Variants of a minibinder against LSM1B

The target is Sm-like protein LSM1B from Pentapetalae: MSWAGPEEIYLSTSLASYLDRKLLVLLRDGRKLMGTLRSFDQFANAVLEGACERVIVGEQYCDIPLGLYVIRGENVVLIGELDTEREELPPHMIRVSEAEIKRAQKVEREASELRGTMRKRMEFLDFD

The starting minibinder is: SERREVRLSVPALPPTSIYLRYFLAFLEYRGRPIVVVARVRRRGSRLEVVFFVREPVDEEMMDLLREVVEIVRELQ

This is the structural model for those sequences.
Amino acid sequence: MSWAGPEEIYLSTSLASYLDRKLLVLLRDGRKLMGTLRSFDQFANAVLEGACERVIVGEQYCDIPLGLYVIRGENVVLIGELDTEREELPPHMIRVSEAEIKRAQKVEREASELRGTMRKRMEFLDFD
Amino acid sequence: SERREVRLSVPALPPTSIYLRYFLAFLEYRGRPIVVVARVRRRGSRLEVVFFVREPVDEEMMDLLREVVEIVRELQ
């Protein structure tokens, strides 16, 4: 069941509508997790089942399995329901091994730090 | 009890791998954690995001929402 609409606004109500749904979770460190929401609390601590981390670098990607994964709410930037009508990746995306994506990720992180772009955006939610 | 709608439309980037319809964004507004709900649609070459907020829509809120839109634009 898709989320019923924006008018049902509050964390606990919104997360309850996501139970047993496959979600994307964006963390403050930039990791993108996908998995099925099995439980949560009022602080957005959550448990994902069948979780993976999708790592994307340029046109390369890898889904790294995590299994049952516990998310700390303090690390969450965004939680969203994936659009099942667009489940397929664009055809130019190339699946690579975990070793290959980790190498590409390291290179991109170093290049990104020189440009100062991605990390600055993730940190806009970082002040306590 | 009425919610304020904020609509932002930006040029879309070429799609990569993640397509969202709805999302919750976890923000800090006036020193307090808040959650805003949004609907996102790709319409041709543009990405349309509608936020539903309970907080005042002042400059601080608009800055936060624009940053969320940029994150989502690059995410998709």

All structures and binding effects described here are computed, and none has been measured.

The first variant carries F26E in the binder's second strand and E74R in its helix. Predicted affinity is far lower. F26 lies against target L11, A44, V76, V77 and I79, whereas glutamate keeps only the backbone hydrogen bond to V77. E74R also removes a salt bridge to target R121. Placing a charge at a hydrophobic patch is probably the greater cost, though the mutations are not tested separately. The starting design remains the parent sequence.

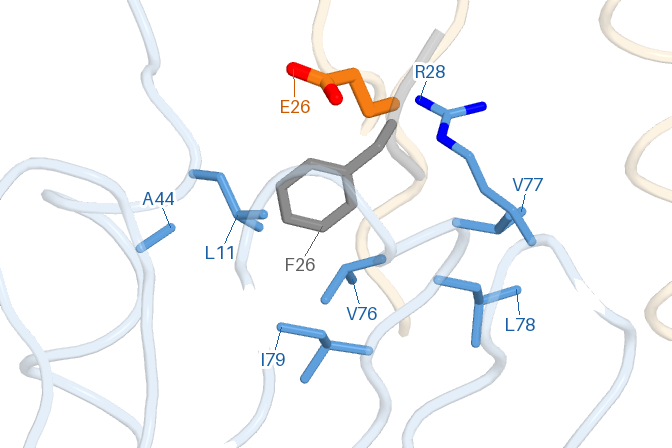
F26E, with the old side chain gray, the new one orange, and target residues including L11, V77 and I79 blue. Throughout, dashed lines are the polar contacts of just the one model drawn; the text goes by what most predictions agree on, which may be fewer bonds.

With S17W in a binder loop and E28W in the second strand, predicted affinity is about the same. W17 trades the serine's contacts with target R54 and I56 for one with L89. W28 removes a negative charge near target D128 but finds no lasting partner. Neither mutation is kept.

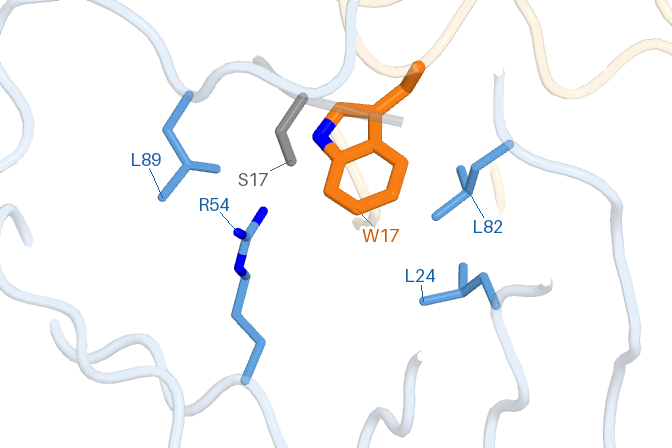
S17W near target L24, R54 and L89, with the old binder superimposed on the new pose.

Pairing S17W with the helix mutation I71M also leaves predicted affinity essentially unchanged. Here the tryptophan reaches target L24, K32, R54, I56 and L89, while position 71 shifts from target F124 to L26 and V77. The broader contact brings no evident benefit, and the parent sequence stands.

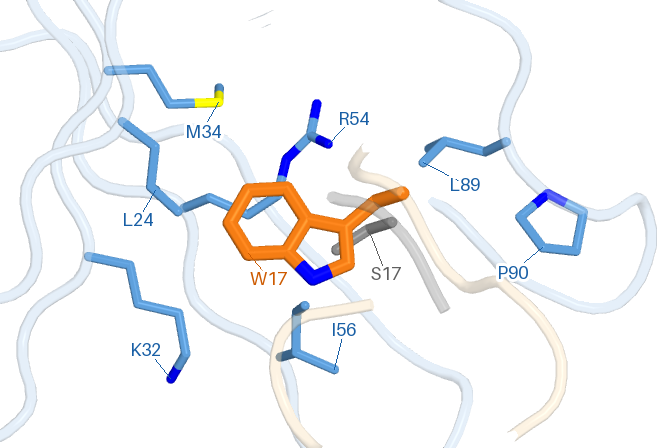
S17W among target L24, K32, R54, I56 and L89.

S17G alone gives higher predicted affinity. Glycine gives up the backbone hydrogen bond to target R54 and the contact with I56, and only grazes the surface. Nearby, however, binder P15 now meets target P90 and H92 and forms a backbone hydrogen bond to H92. Glycine's flexibility may let the loop settle more comfortably. This variant becomes the parent sequence.

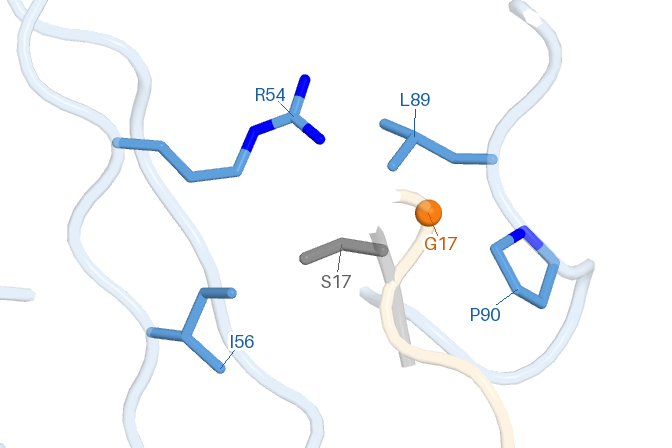
S17G beside target R54, I56, L89 and P90.

Predicted affinity is lower when G17M is combined with L24Y in the second strand. M17 touches target I56, L89 and M93, but binder P15 loses target H92. Y24 keeps the backbone bond to target I79 and the contact with Y18, while exchanging S14 and L15 for Y10. Either a less flexible loop or a ring too large for the leucine's site could be responsible. Both are dropped.

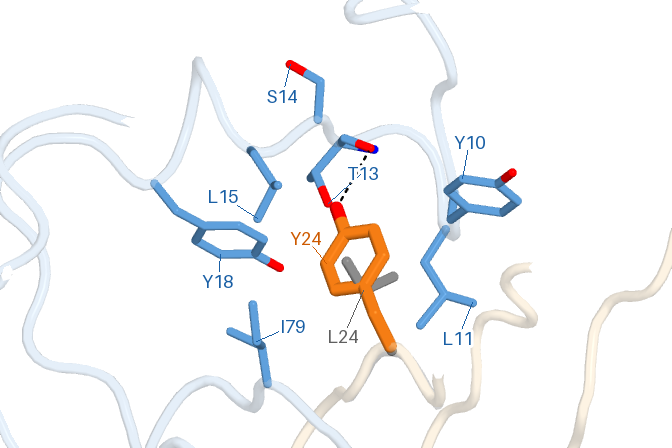
L24Y with target Y10, S14, L15, Y18 and I79.

L75Y, near the end of the binder helix, lowers predicted affinity. Leucine rests against both target L24 and K32, but tyrosine retains only K32, and binder P15 no longer lies against target H92. The smaller aliphatic side chain seems to fit this spot better, and L75 stays.

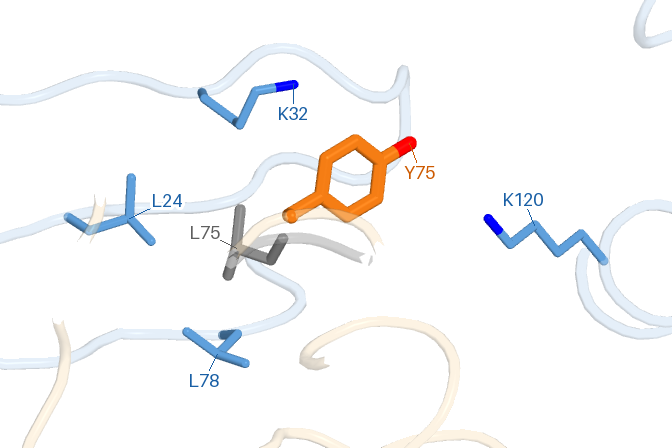
L75Y near target L24, K32, L78 and K120.

The next variant joins G17Q to R21E in the second strand, and its predicted affinity is lower. Q17 contacts target L89 while binder P15 comes away from target P90 and H92. R21 lies loosely beside target E81 and D83, and glutamate makes no persistent contact there. Repulsion from those acids may add to the loss of glycine. Neither change is retained.

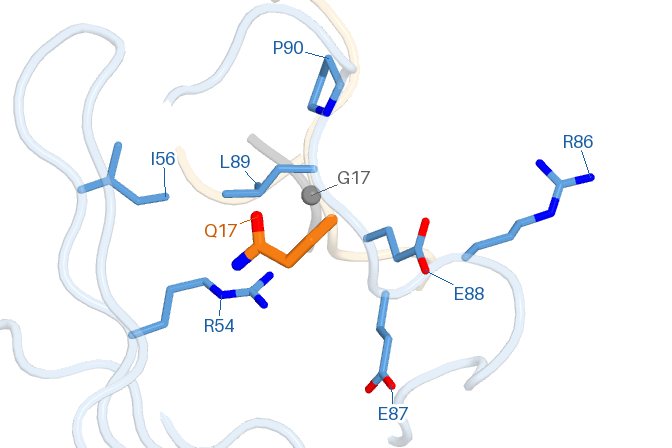
G17Q with target R54, I56, L89 and P90.

G17S and I18D, neighbors in the loop, together give lower predicted affinity. I18 covers target L24 and R54, whereas aspartate leaves both and only brushes D83 and R86. Binder P15 also loses its hydrogen bond to target H92, and binder L20 loses target L82. Since serine undoes an earlier gain, the cost of removing the hydrophobic isoleucine is uncertain. The parent sequence is unchanged.

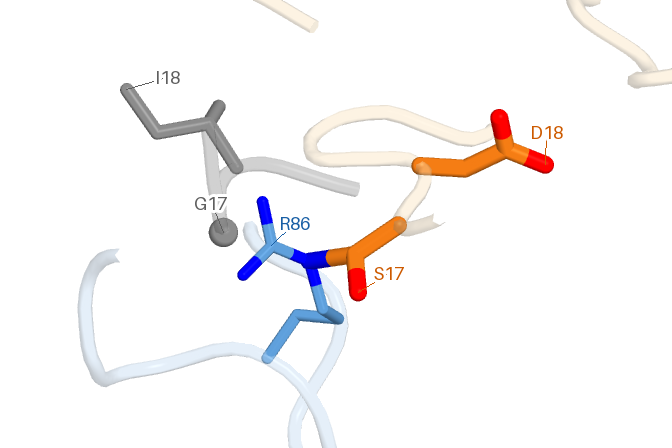
I18D and G17S near target R86, with the old binder superimposed on the new pose.

Two loop mutations, R3E and E55Q, raise predicted affinity. R3 has no regular partner, and E3 comes just within reach of target Y10. Q55 removes a negative charge near target E7, which now forms a salt bridge with binder R54. Binder P33 also gains target M1, although P15 again stops resting on target H92. Relief of repulsion at E7 is a plausible explanation, but neither mutation is isolated. Both enter the parent sequence.

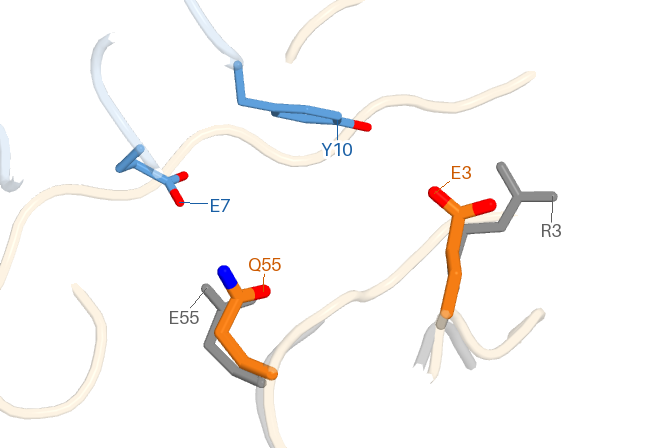
R3E and E55Q with target E7 and Y10.

With Y22R in the second strand and V37S in the third, predicted affinity is higher. Y22 offers only a backbone bond to target E81. Arginine keeps it, adds a salt bridge to E81, hydrogen-bonds to target S17 and lies along Y18, despite the like charge of target R21 nearby. S37 replaces valine's nonpolar contact with target Y10 by a hydrogen bond, and binder F23 gains a backbone hydrogen bond to target Y18. These polar links may outweigh the loss of loop hydrogen bonds to target H92 and E88. Both mutations are carried forward.

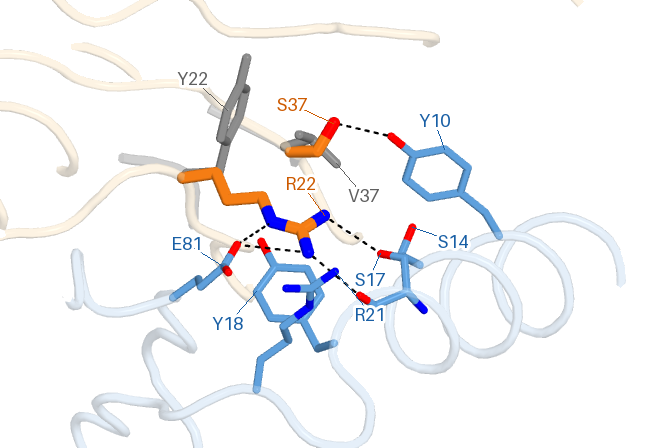
Y22R and V37S with target Y10, S17, Y18, R21 and E81.

I34V and R42H, both in the third strand, make no clear difference to predicted affinity. Valine meets target E7 as isoleucine does, and histidine, like arginine, only skims target R86. With the same partners at both sites, little change is unsurprising. The variant is set aside.

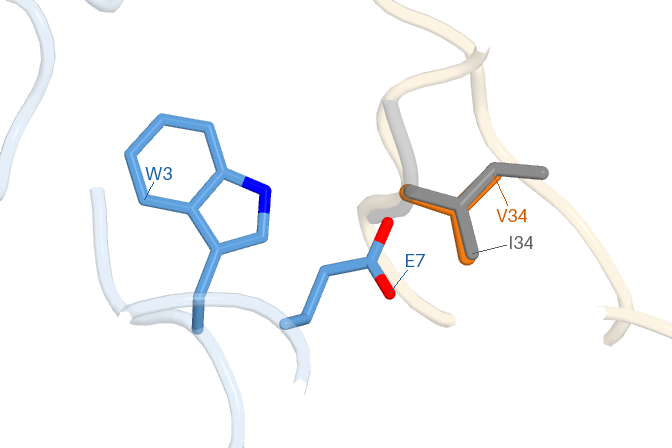
I34V beside target W3 and E7.

Predicted affinity holds steady with R21G in the second strand and V35A in the third. G21 loses side-chain contact with target E81 and D83 but preserves the backbone bond to E81. A35 still touches target W3 and Y10, though it loses L11 and a backbone hydrogen bond to E7. A new bond from binder Q55 to target E7 may partly compensate. The parent sequence keeps R21 and V35.

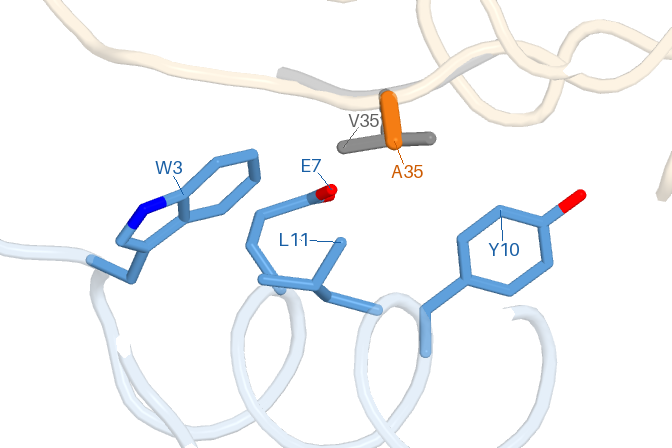
V35A among target W3, E7, Y10 and L11.

R22S on its own yields about the same predicted affinity. The salt bridge to target E81 and the bonds to target S17 disappear, but serine hydrogen-bonds to Y18 and keeps the backbone pairing with E81. The salt bridge therefore looks dispensable when another polar contact is available. R22 remains.

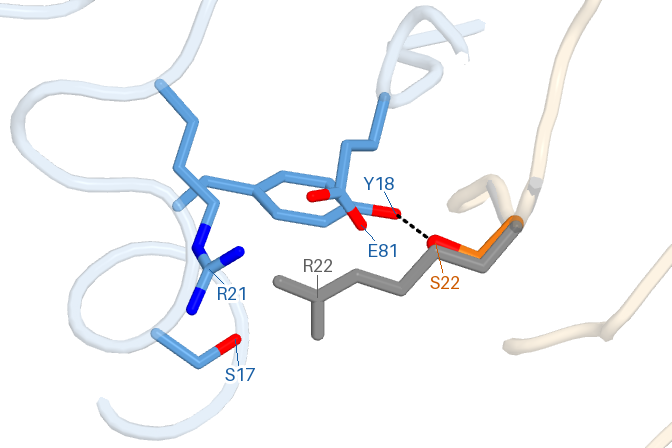
R22S with target S17, Y18, R21 and E81.

For E3H near the binder's N terminus and R21L in the second strand, predicted affinity is comparable to that of the parent sequence. Histidine loses the hydrogen bond that E3 now makes to target Y10, suggesting that this bond is not essential. Leucine reproduces arginine's contacts with target E81 and D83 without a charge. Neither is adopted.

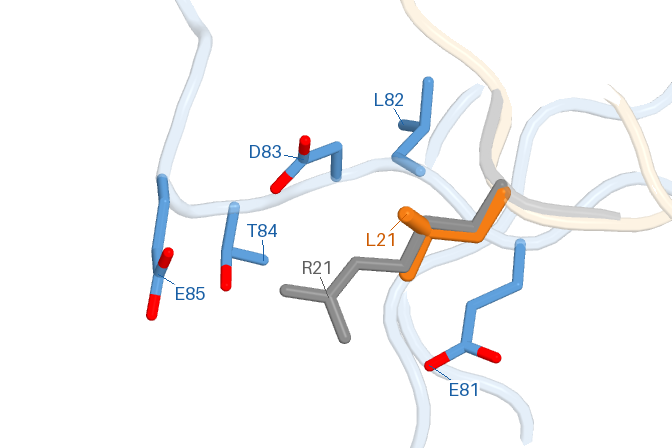
R21L alongside target E81, L82 and D83.

Combining R21K with R22S leaves predicted affinity level. Lysine adds a contact with target L82 and forms a salt bridge to E81, while serine again gives up its position's bridge to E81 and bonds to target Y18. The backbone pairing survives at both positions and may matter more than the placement of charge. The parent sequence stands.

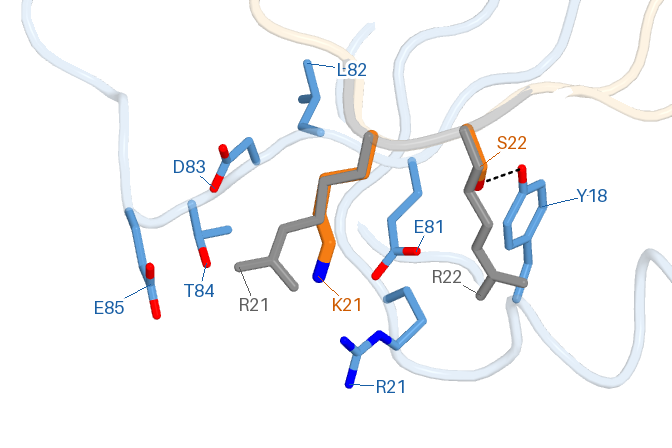
R22S and R21K with target Y18, E81, L82 and D83.

F26W in the second strand, with V72Y in the helix, produces no appreciable shift in predicted affinity. Tryptophan keeps the backbone bond to target V77 and covers much the same patch as phenylalanine, including W3, L11, V76 and I79, gaining M1 and losing A44. Y72 loses valine's marginal contact with target L78. The patch appears to accept either aromatic ring, and neither mutation is kept.

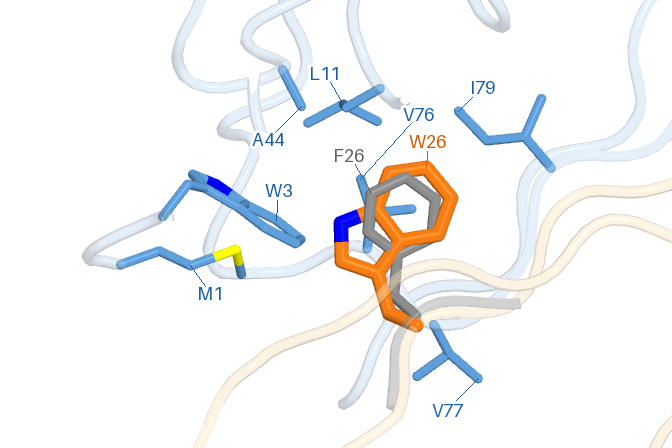
F26W among target M1, W3, L11, A44, V76, V77 and I79.

With I18V in the loop and R42P in the third strand, predicted affinity is much the same. The shorter valine holds target L24 but no longer reaches R54. Proline stays at the fringe of target R86, as arginine does, and seems tolerated although it often disrupts strands. The parent sequence is retained.

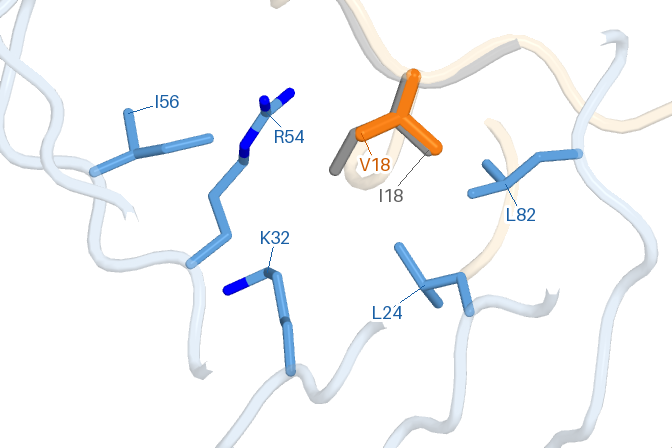
I18V near target L24, K32, R54 and I56.

The best design carries R3E, S17G, Y22R, V37S and E55Q. Its predicted affinity is far higher than that of the start, and its interface is modelled with confidence.

Its sequence is: SEEREVRLSVPALPPTGIYLRRFLAFLEYRGRPIVVSARVRRRGSRLEVVFFVRQPVDEEMMDLLREVVEIVRELQ

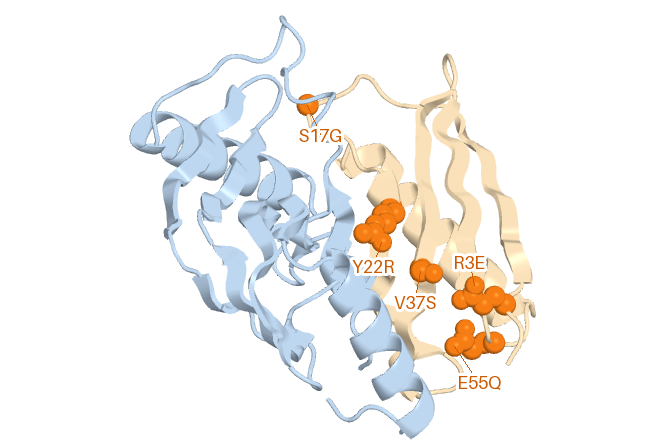
The final complex, with the target pale blue, the binder pale orange and side chains that differ from the start as orange spheres.

Against this target, the predictions favor a binder whose residues 19 to 26 pair through the backbone with target V77, I79, E81 and D83. Along that stretch, binder position 26 suits an aromatic ring over target L11, V76, V77 and I79, and leucine at 24 fits against target S14, L15 and Y18. Position 22 accepts arginine or serine as a hydrogen-bonding side chain, while 21 tolerates glycine, leucine, lysine or arginine.

Around this core, the predictions favor glycine at binder position 17 and aliphatic residues at 18 and 75, both against target L24. Near target E7 and Y10, they favor a neutral residue at binder position 55 beside R54 and a small hydroxyl at 37, though each was tested only with a second mutation. They argue against tyrosine at 75 and, on the evidence of paired mutations, against tyrosine at 24 and acids at 18, 21 and especially 26. Enlarging side chain 17 to reach more of the target brings no predicted benefit.